# Mutating a nanobody against a PTS transporter subunit

Our target is PTS lactose/cellobiose transporter subunit IIA, from Erysipelotrichaceae: MNKEECQLIACSVIANAGSAYDCFISAVKEADKGAFEAAENLMKNGDEYLLNAHRAQTDLLNAEMRGEEIPIGILMVHAQDHFMHAMTYKQSAADLIRLYKKMEGVKE

Our starting nanobody, numbered sequentially along the chain, is: QVQLQESGGGLVQPGGSLRLSCAASGDIPSDLIVGWYRQSPGKQRELVATIAGNGATYHVYSVKGRFTISRENAKNAWYLQMNSLKPEDTGVYYCHAVSLSSKSSWGQGTQVTVSS

This is the structural model for those sequences.
């Protein structure tokens, strides 16, 4: 795998992780307004973006395990940061939505 | 393998706009990631923008807000809308397609020249 191939994959991870994060942020904002159906749909949409980012990372790992040389640059490191940030926030967003439901007396 | 053909380059004045097209043919994987690269005279080819198979996009800082990558699934085509063009945007623009399920591909490039 060459440098430019790795760059495109890294940018795809950044793009998907960013989209996931935006969905999770928006889901929490909707839950704060009491719009819990909208919040749930945004969490599902964010999850789909996160799964696409995770698939790209898993495929790279599998390629390296097969003996392919994967050039690691600063852009790939940056992509990992975005991915982990979105992964971590997903759990926080889910917890915040659960708390908003409890505050409004909505069943989970 | 995906085969790629760029079009839409040309001569334009600073501040002008161009829309580049990249048409794909052959076996097109659903997980295809497409990016636009550019090569200015005397420089290495550099990434400009990326679009993932699901439509998620990334633009490098120097073109963010001026360039927009997009896709048209029905035509197996990708676009780079370039607005507010500057002389430093001059170069050969290439589309690149990457998939972990098939070999990557490059187009032949299209020349963009921004000058008065």
């Amino acid at each position: 795998m060459n440098k430019e191939e790795c760059q495109l994959i890294a940018c795809s991870v950044i793009a998907n992780a960013g989209s996931a994060y935006d969905c999770f942020i928006s889901a929490v904002k909707e839950a704060d307004k009491g719009a819990f159906e909208a919040a749930e749909n945004l969490m599902k949409n964010g999850d789909e973006y996160l799964l696409n980012a995770h698939r790209a990372q898993t495929d790279l790992l599998n390629a390296e395990m097969r003996g392919e040389e994967i050039p690691i640059g600063i852009l790939m490191v940056h992509a990992q940061d975005h991915f982990m940030h979105a992964m971590t926030y997903k759990q926080s967003a889910a917890d915040l939505i659960r708390l908003y439901k409890k505050m409004e007396g909505v069943k989970e | 393998q995906v085969q790629l053909q760029e079009s839409g380059g040309g001569l334009v004045q600073p501040g002008g706009s161009l829309r580049l097209s990249c048409a794909a043919s052959g076996d097109i994987p659903s997980d295809l990631i497409v990016g636009w690269y550019r090569q200015s005279p005397g420089k290495q080819r550099e990434l400009v923008a990326t679009i993932a198979g699901n439509g998620a996009t990334y633009h490098v800082y120097s073109v963010k807000g001026r360039f927009t990558i997009s896709r048209e699934n029905a035509k197996n085509a990708w676009y780079l809308q370039m607005n507010s063009l500057k002389p430093e945007d001059t170069g050969v623009y290439y589309c690149h397609a990457v998939s972990l399920s098939s070999k990557s591909s490059w187009g032949q490039g299209t020349q963009v020249t921004v000058s008065s």

Every structure and binding effect here is a computed estimate, untested by experiment.

## Methionine in place of Gly35 and His96

We begin with two nanobody residues at the target's Leu8: Gly35 in CDR1 grazes it, and His96 in CDR3 packs against it. The change is predicted to hurt binding badly. No reliable pose emerges, perhaps because methionine needs room that glycine never did. The starting design remains our incumbent, the best so far.

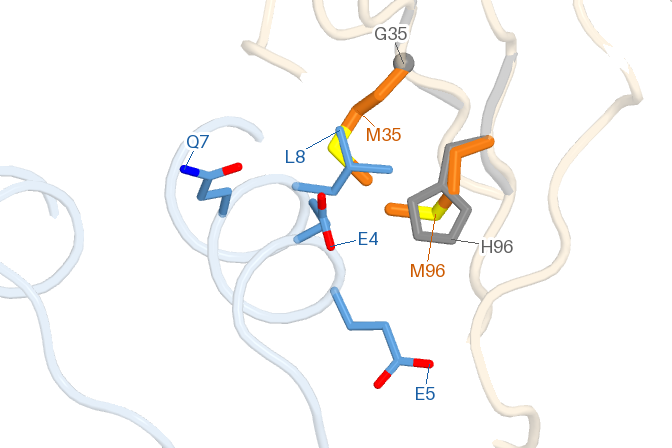
Methionines 35 and 96 overlaid on the earlier pose near target Glu4 and Leu8, with old side chains gray, new ones orange and target residues blue. In every panel, a dashed line is a polar contact in that particular model; the description keeps to bonds found in a majority of the models.

## Serine in place of Pro29, phenylalanine in place of Val98, proline in place of Lys103, glycine in place of Ser104

In CDR3, Val98 touches target Glu5, Leu8 and Ile9, and Ser104 hydrogen-bonds to that glutamate. Pro29 and Lys103 have no lasting contacts. From what the model says, these mutations likely diminish binding sharply. Phe98 reaches target Met1 but leaves Leu8, and the nanobody's Arg45 loses its salt bridge to target Glu4. The ring may be too bulky.

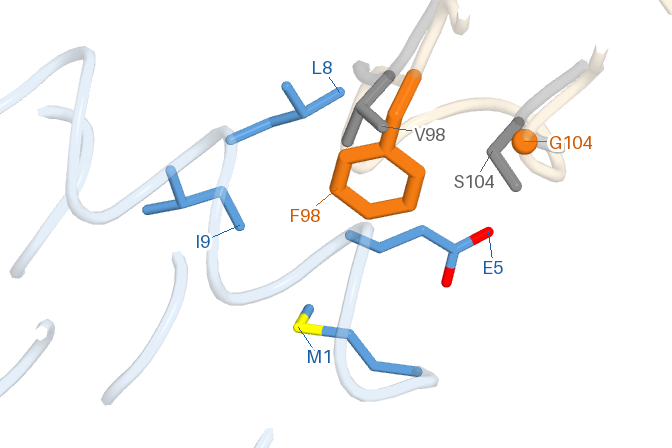
Phenylalanine 98 and glycine 104 with target Met1, Glu5, Leu8 and Ile9.

## Leucine in place of Ile33, valine in place of Gly35, isoleucine in place of Thr57, aspartate in place of Leu100

Ile33 covers target Leu8, Ile9 and Ser12, while Leu100 meets target Ile9 and Asp59. Gly35 and Thr57 only brush the surface. With the incumbent as the baseline, predicted affinity falls steeply. The model cannot place this variant confidently. Crowding at 35, or repulsion between Asp100 and target Asp59, could be responsible.

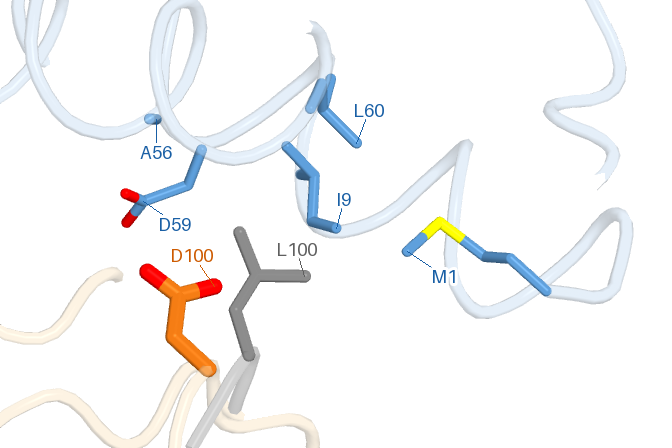
Aspartate 100 overlaid on the earlier pose near target Ile9 and Asp59.

## Serine in place of Val34, glycine in place of Ala56

Val34 skims target Leu8, and Ala56 in CDR2 rests on target Ala15 and Asn16. This step is predicted to hurt binding severely, and it yields no dependable pose. Both mutations remove nonpolar carbon, which might loosen the loops or their packing.

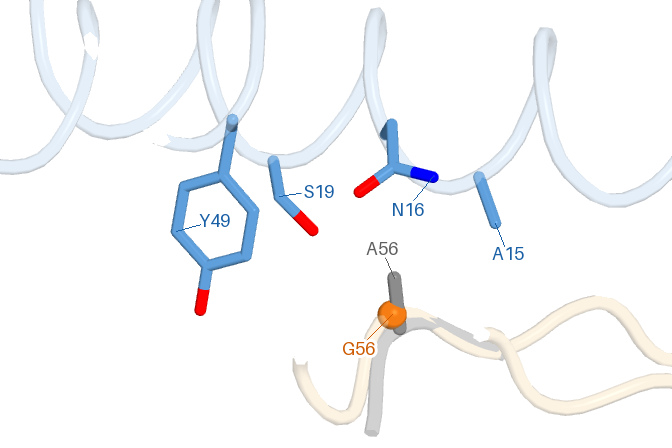
Glycine 56 with target Ala15 and Asn16.

## Threonine in place of Gly35, arginine in place of Asn54, serine in place of Thr57, asparagine in place of Tyr58

Asn54 hydrogen-bonds to target Asn16 and touches target Asn52, while Tyr58 lies on target Cys11 and Ile14. The other two make glancing contact. The model suggests much weaker binding and finds no convincing pose. Losing a ring over a nonpolar patch is one suspect, and enlarging Gly35 is another.

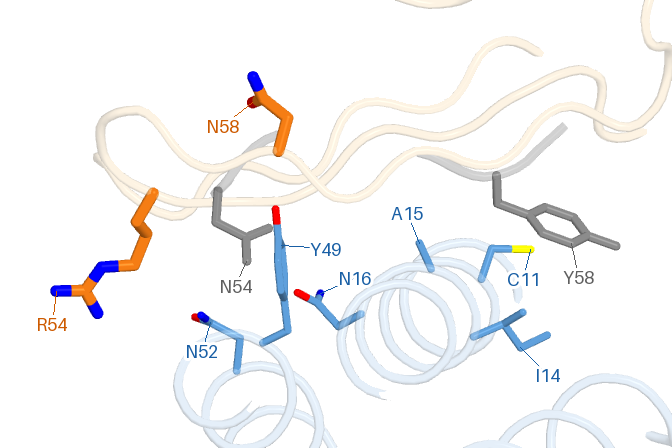
Arginine 54 and asparagine 58 overlaid on the earlier pose near target Cys11, Ile14 and Asn16.

## Threonine in place of Ala52, tryptophan in place of Tyr58

Staying in CDR2, Ala52 just reaches target Ser12 and Asn16, and Tyr58 covers target Cys11 and Ile14. Against the incumbent, the pair raises predicted affinity. Thr52 now packs on target Ser12, and Trp58 keeps the tyrosine's partners. Framework Leu47 gains target Leu8, though Tyr37 loses its hydrogen bond to target Gln7. Fuller packing may explain the gain, and we carry both mutations forward.

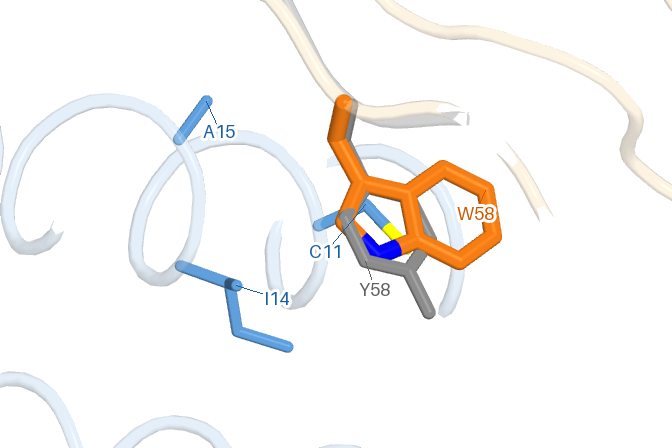
Tryptophan 58 with target Cys11, Ile14 and Ala15.

## Valine in place of Thr52, serine in place of Ala56

Thr52 sits on target Ser12, and Ala56 on target Ala15, Asn16 and Tyr49. The change is predicted to hurt binding, so we keep the incumbent. Val52 holds its contact, but Ser56 trades target Asn16 and Tyr49 for a hydrogen bond to Ser19. That bond may not repay the lost packing.

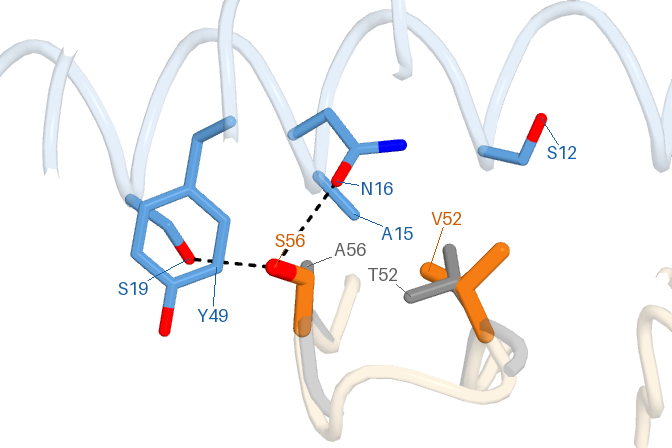
Serine 56 and valine 52 with target Ser12, Ala15, Ser19 and Tyr49.

## Aspartate in place of Gly35, alanine in place of Val98

Both residues border target Leu8, and Val98 also meets target Glu5 and Ile9. From what the model says, binding likely suffers greatly. There is no trustworthy pose to inspect, but putting a charge beside a leucine while trimming its nonpolar cover is plausibly costly.

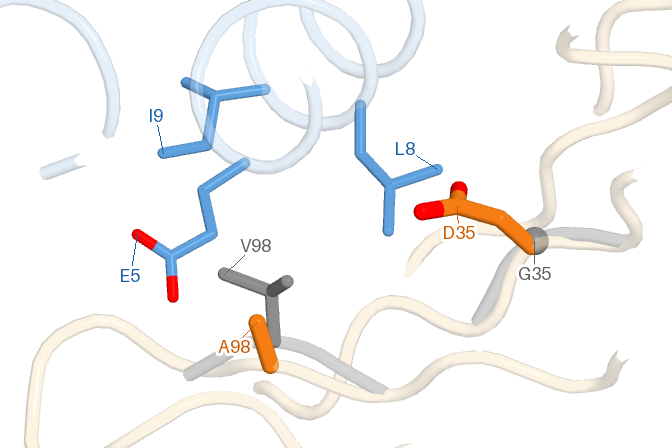
Alanine 98 and aspartate 35 overlaid on the earlier pose near target Glu5, Leu8 and Ile9.

## Asparagine in place of Thr52, valine in place of Ala56, tyrosine in place of Trp58, glycine in place of Ser104

The three CDR2 residues line the target helix from Cys11 to Asn16, and Ser104 bonds to target Glu5. Relative to the incumbent, computed affinity drops a long way. The new asparagine hydrogen-bonds to target Ser12, but Val56 leaves target Asn16, and Leu47 loses target Gln7, Leu8 and Cys11. Again, packing seems to outweigh an added hydrogen bond.

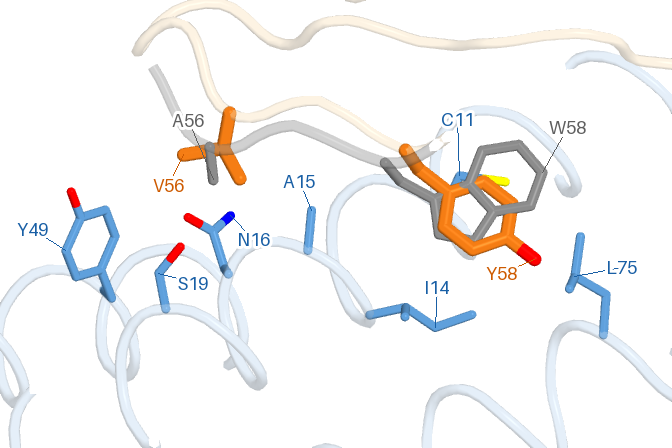
Valine 56 and tyrosine 58 with target Cys11, Ile14, Ala15 and Tyr49.

## Phenylalanine in place of Val98, histidine in place of Ser104

Both CDR3 residues touch target Glu5, with Val98 also on target Leu8 and Ile9. This step is predicted to hurt binding heavily. His104 keeps the hydrogen bond, but Phe98 again misses target Leu8, and the Arg45 salt bridge again disappears. That repetition casts suspicion on the phenylalanine.

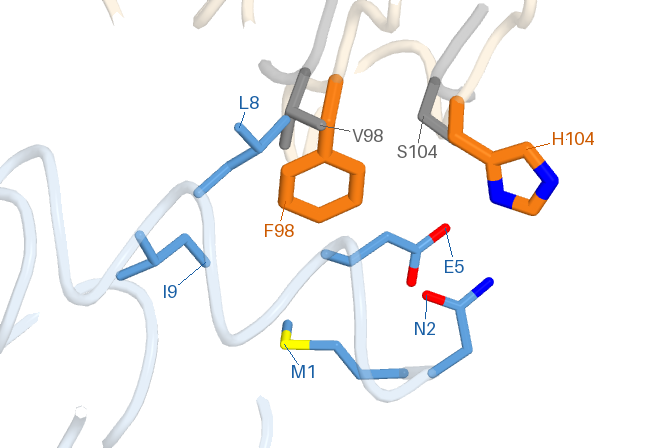
Phenylalanine 98 and histidine 104 with target Glu5, Leu8 and Ile9.

## Isoleucine in place of Trp58, asparagine in place of Ser104

Trp58 lies over target Cys11 and Ile14, and Ser104 hydrogen-bonds to target Glu5. The model points to far weaker binding. Yet those contacts all survive, and Ile58 adds target Ala15. The contacts don't explain this loss, though a broad ring may cover the patch better.

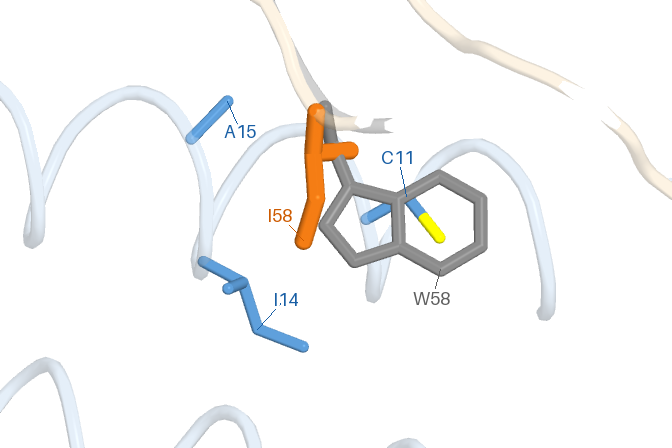
Isoleucine 58 with target Cys11, Ile14 and Ala15.

## Asparagine in place of Ile33, leucine in place of Asn54

Ile33 packs against target Leu8, Ile9 and Ser12. Asn54 bonds to target Asn16 and touches target Tyr49 and Asn52. With the incumbent as the baseline, predicted affinity rises, and we keep both mutations. Asn33 makes only light contact, but Leu54 spreads across target Glu48, Tyr49 and Asn52. Thr52 takes over the bond to target Asn16, and Thr50 gains target Ser12. CDR2 appears to seat more snugly.

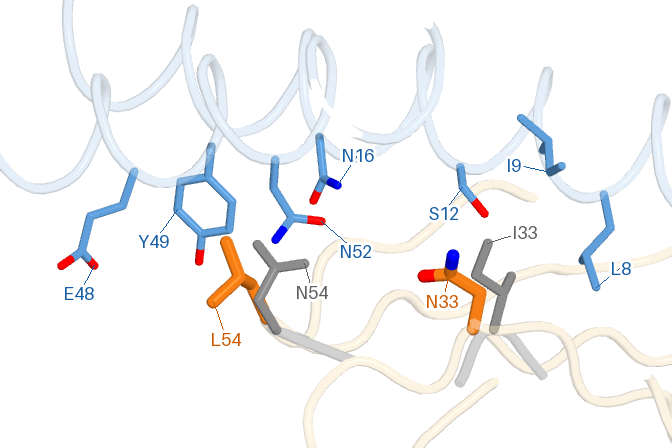
Leucine 54 and asparagine 33 with target Ser12, Asn16, Glu48 and Tyr49.

## Serine in place of Gly53, leucine in place of Val98, lysine in place of Leu100, arginine in place of Ser102

Val98 contacts target Glu5, Leu8 and Ile9, and Leu100 contacts target Asp59. Gly53 and Ser102 have no regular partners. The change is predicted to help binding, and all four mutations join the incumbent. Leu98 keeps the valine's partners, while Arg102 packs on target Met1 and forms a salt bridge with target Glu68. Ser53 and Lys100 merely graze target Asn52, and Ser104 lets go of target Glu5. The new charge pair may contribute, but we cannot apportion credit.

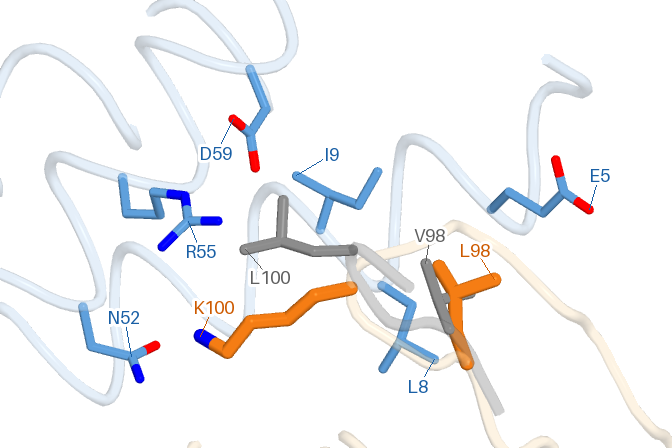
Leucine 98 and lysine 100 with target Leu8, Ile9, Asn52 and Asp59.

## Phenylalanine in place of Gly35, isoleucine in place of Thr50 and Thr52, proline in place of Ser53

Between them, the threonines touch target Leu8, Cys11, Ser12 and Asn16, while Gly35 and Ser53 make slight contact. From what the model says, binding likely weakens drastically. The nanobody shifts to another pose, with Phe35 and Ile50 on target Ile14, and Ile52 and Pro53 on target His78. The original fit probably cannot absorb this bulk.

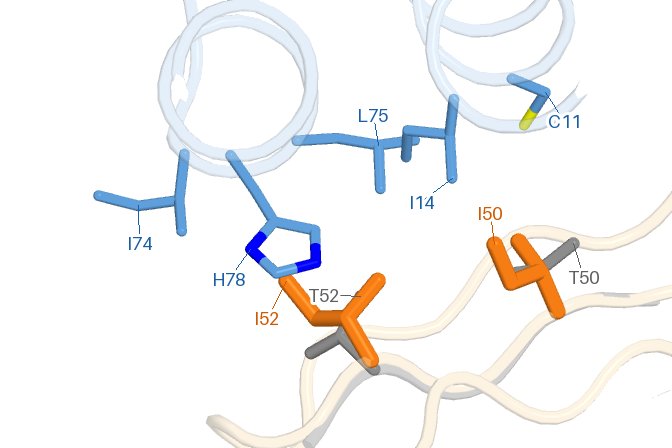
Isoleucines 50 and 52 near target Ile14, Leu75 and His78, with the old binder overlaid on the new pose.

## Phenylalanine in place of Thr50, valine in place of Arg102

Thr50 nestles against target Leu8, Cys11 and Ser12, and Arg102 pairs with target Glu68. Compared with the incumbent, predicted affinity is far lower, and no pose is convincing. The ring may crowd the helix, and valine cannot make the salt bridge.

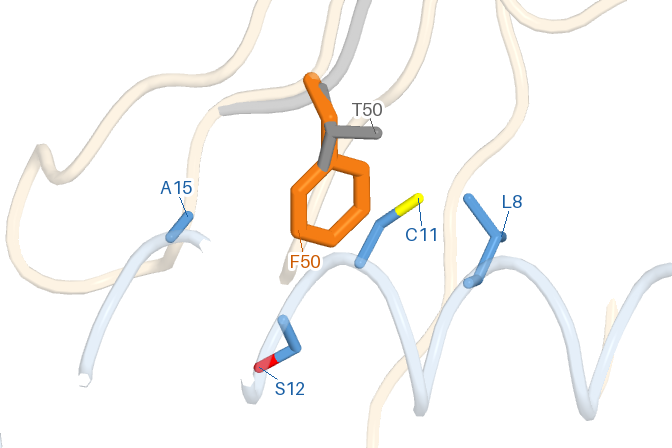
Phenylalanine 50 with target Leu8, Cys11 and Ser12.

## Leucine in place of Ser53, arginine in place of Leu54

Ser53 brushes target Asn52, and Leu54 packs on target Glu48, Tyr49 and Asn52. The change is predicted to hurt binding. Arg54 hydrogen-bonds to target Asn45, but both positions leave target Asn52, and Thr50 loses target Leu8 and Ser12. Arg102 also lies near the like-charged target Arg66. Looser packing may be the cost, and the incumbent stands.

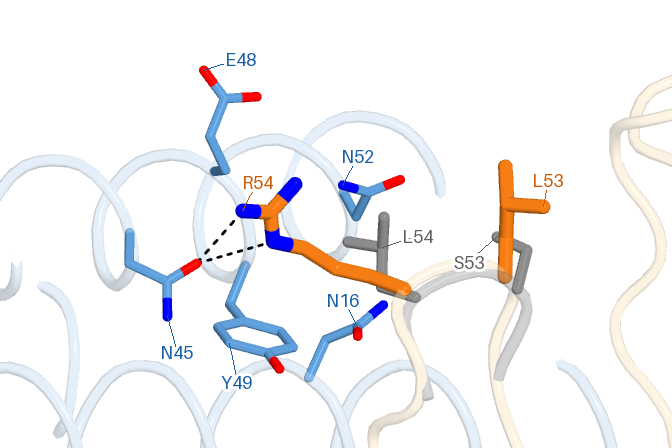
Arginine 54 and leucine 53 with target Asn45, Glu48, Tyr49 and Asn52.

## Asparagine in place of Leu54, tryptophan in place of Leu98

Leu54 rests around target Tyr49, and Leu98 on target Glu5, Leu8 and Ile9. The model expects much weaker binding and offers no reliable pose. Earlier designs docked with Asn54, so the large ring at 98 is the likelier culprit.

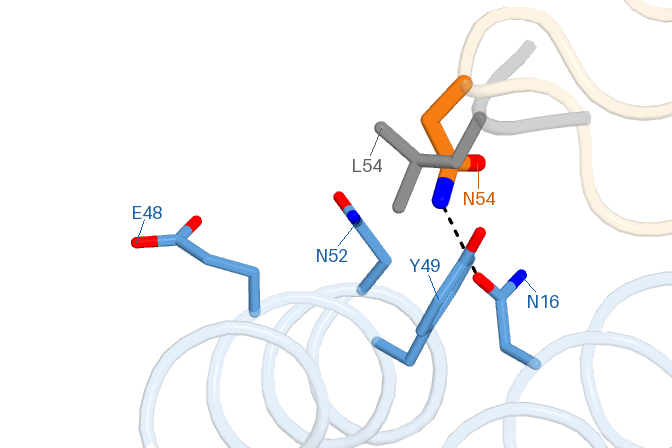
Asparagine 54 with target Asn16, Glu48, Tyr49 and Asn52.

## What this target wants

Our best design carries Asn33, Thr52, Ser53, Leu54, Trp58, Leu98, Lys100 and Arg102. Its modeled interface is confident, and it is predicted to bind far better than the start.

Here is its sequence: QVQLQESGGGLVQPGGSLRLSCAASGDIPSDLNVGWYRQSPGKQRELVATITSLGATWHVYSVKGRFTISRENAKNAWYLQMNSLKPEDTGVYYCHALSKSRKSSWGQGTQVTVSS

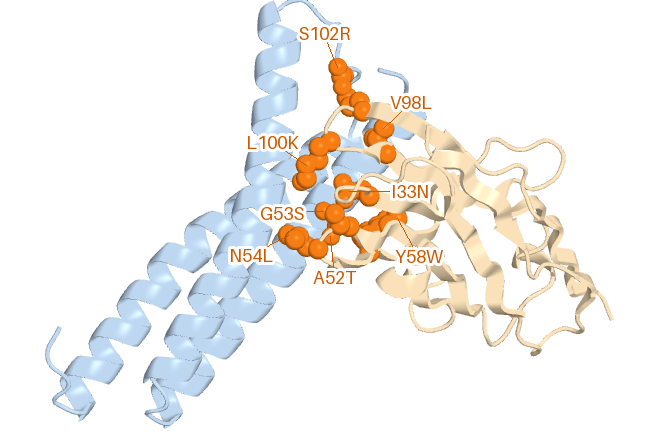
The final complex, target pale blue and nanobody pale orange, with side chains that differ from the start as orange spheres.

The predictions favor close packing along the target helix from Glu4 to Asn16, though every mutation came with others, so individual preferences are inferences. In CDR2, that means threonines at 50 and 52 against target Ser12, alanine at 56 against target Ala15, tryptophan at 58 over target Cys11 and Ile14, and leucine at 54 on neighboring target Tyr49.

In CDR3, they favor a medium aliphatic side chain at 98, beside His96, to cover target Leu8, and arginine at 102 for target Glu68. Framework Tyr37, Arg45 and Trp106 hold target Glu4, while Leu47 meets target Gln7 and Cys11.

They argue against enlarging Gly35, putting rings at 50 or 98, and trading packing for an extra hydrogen bond.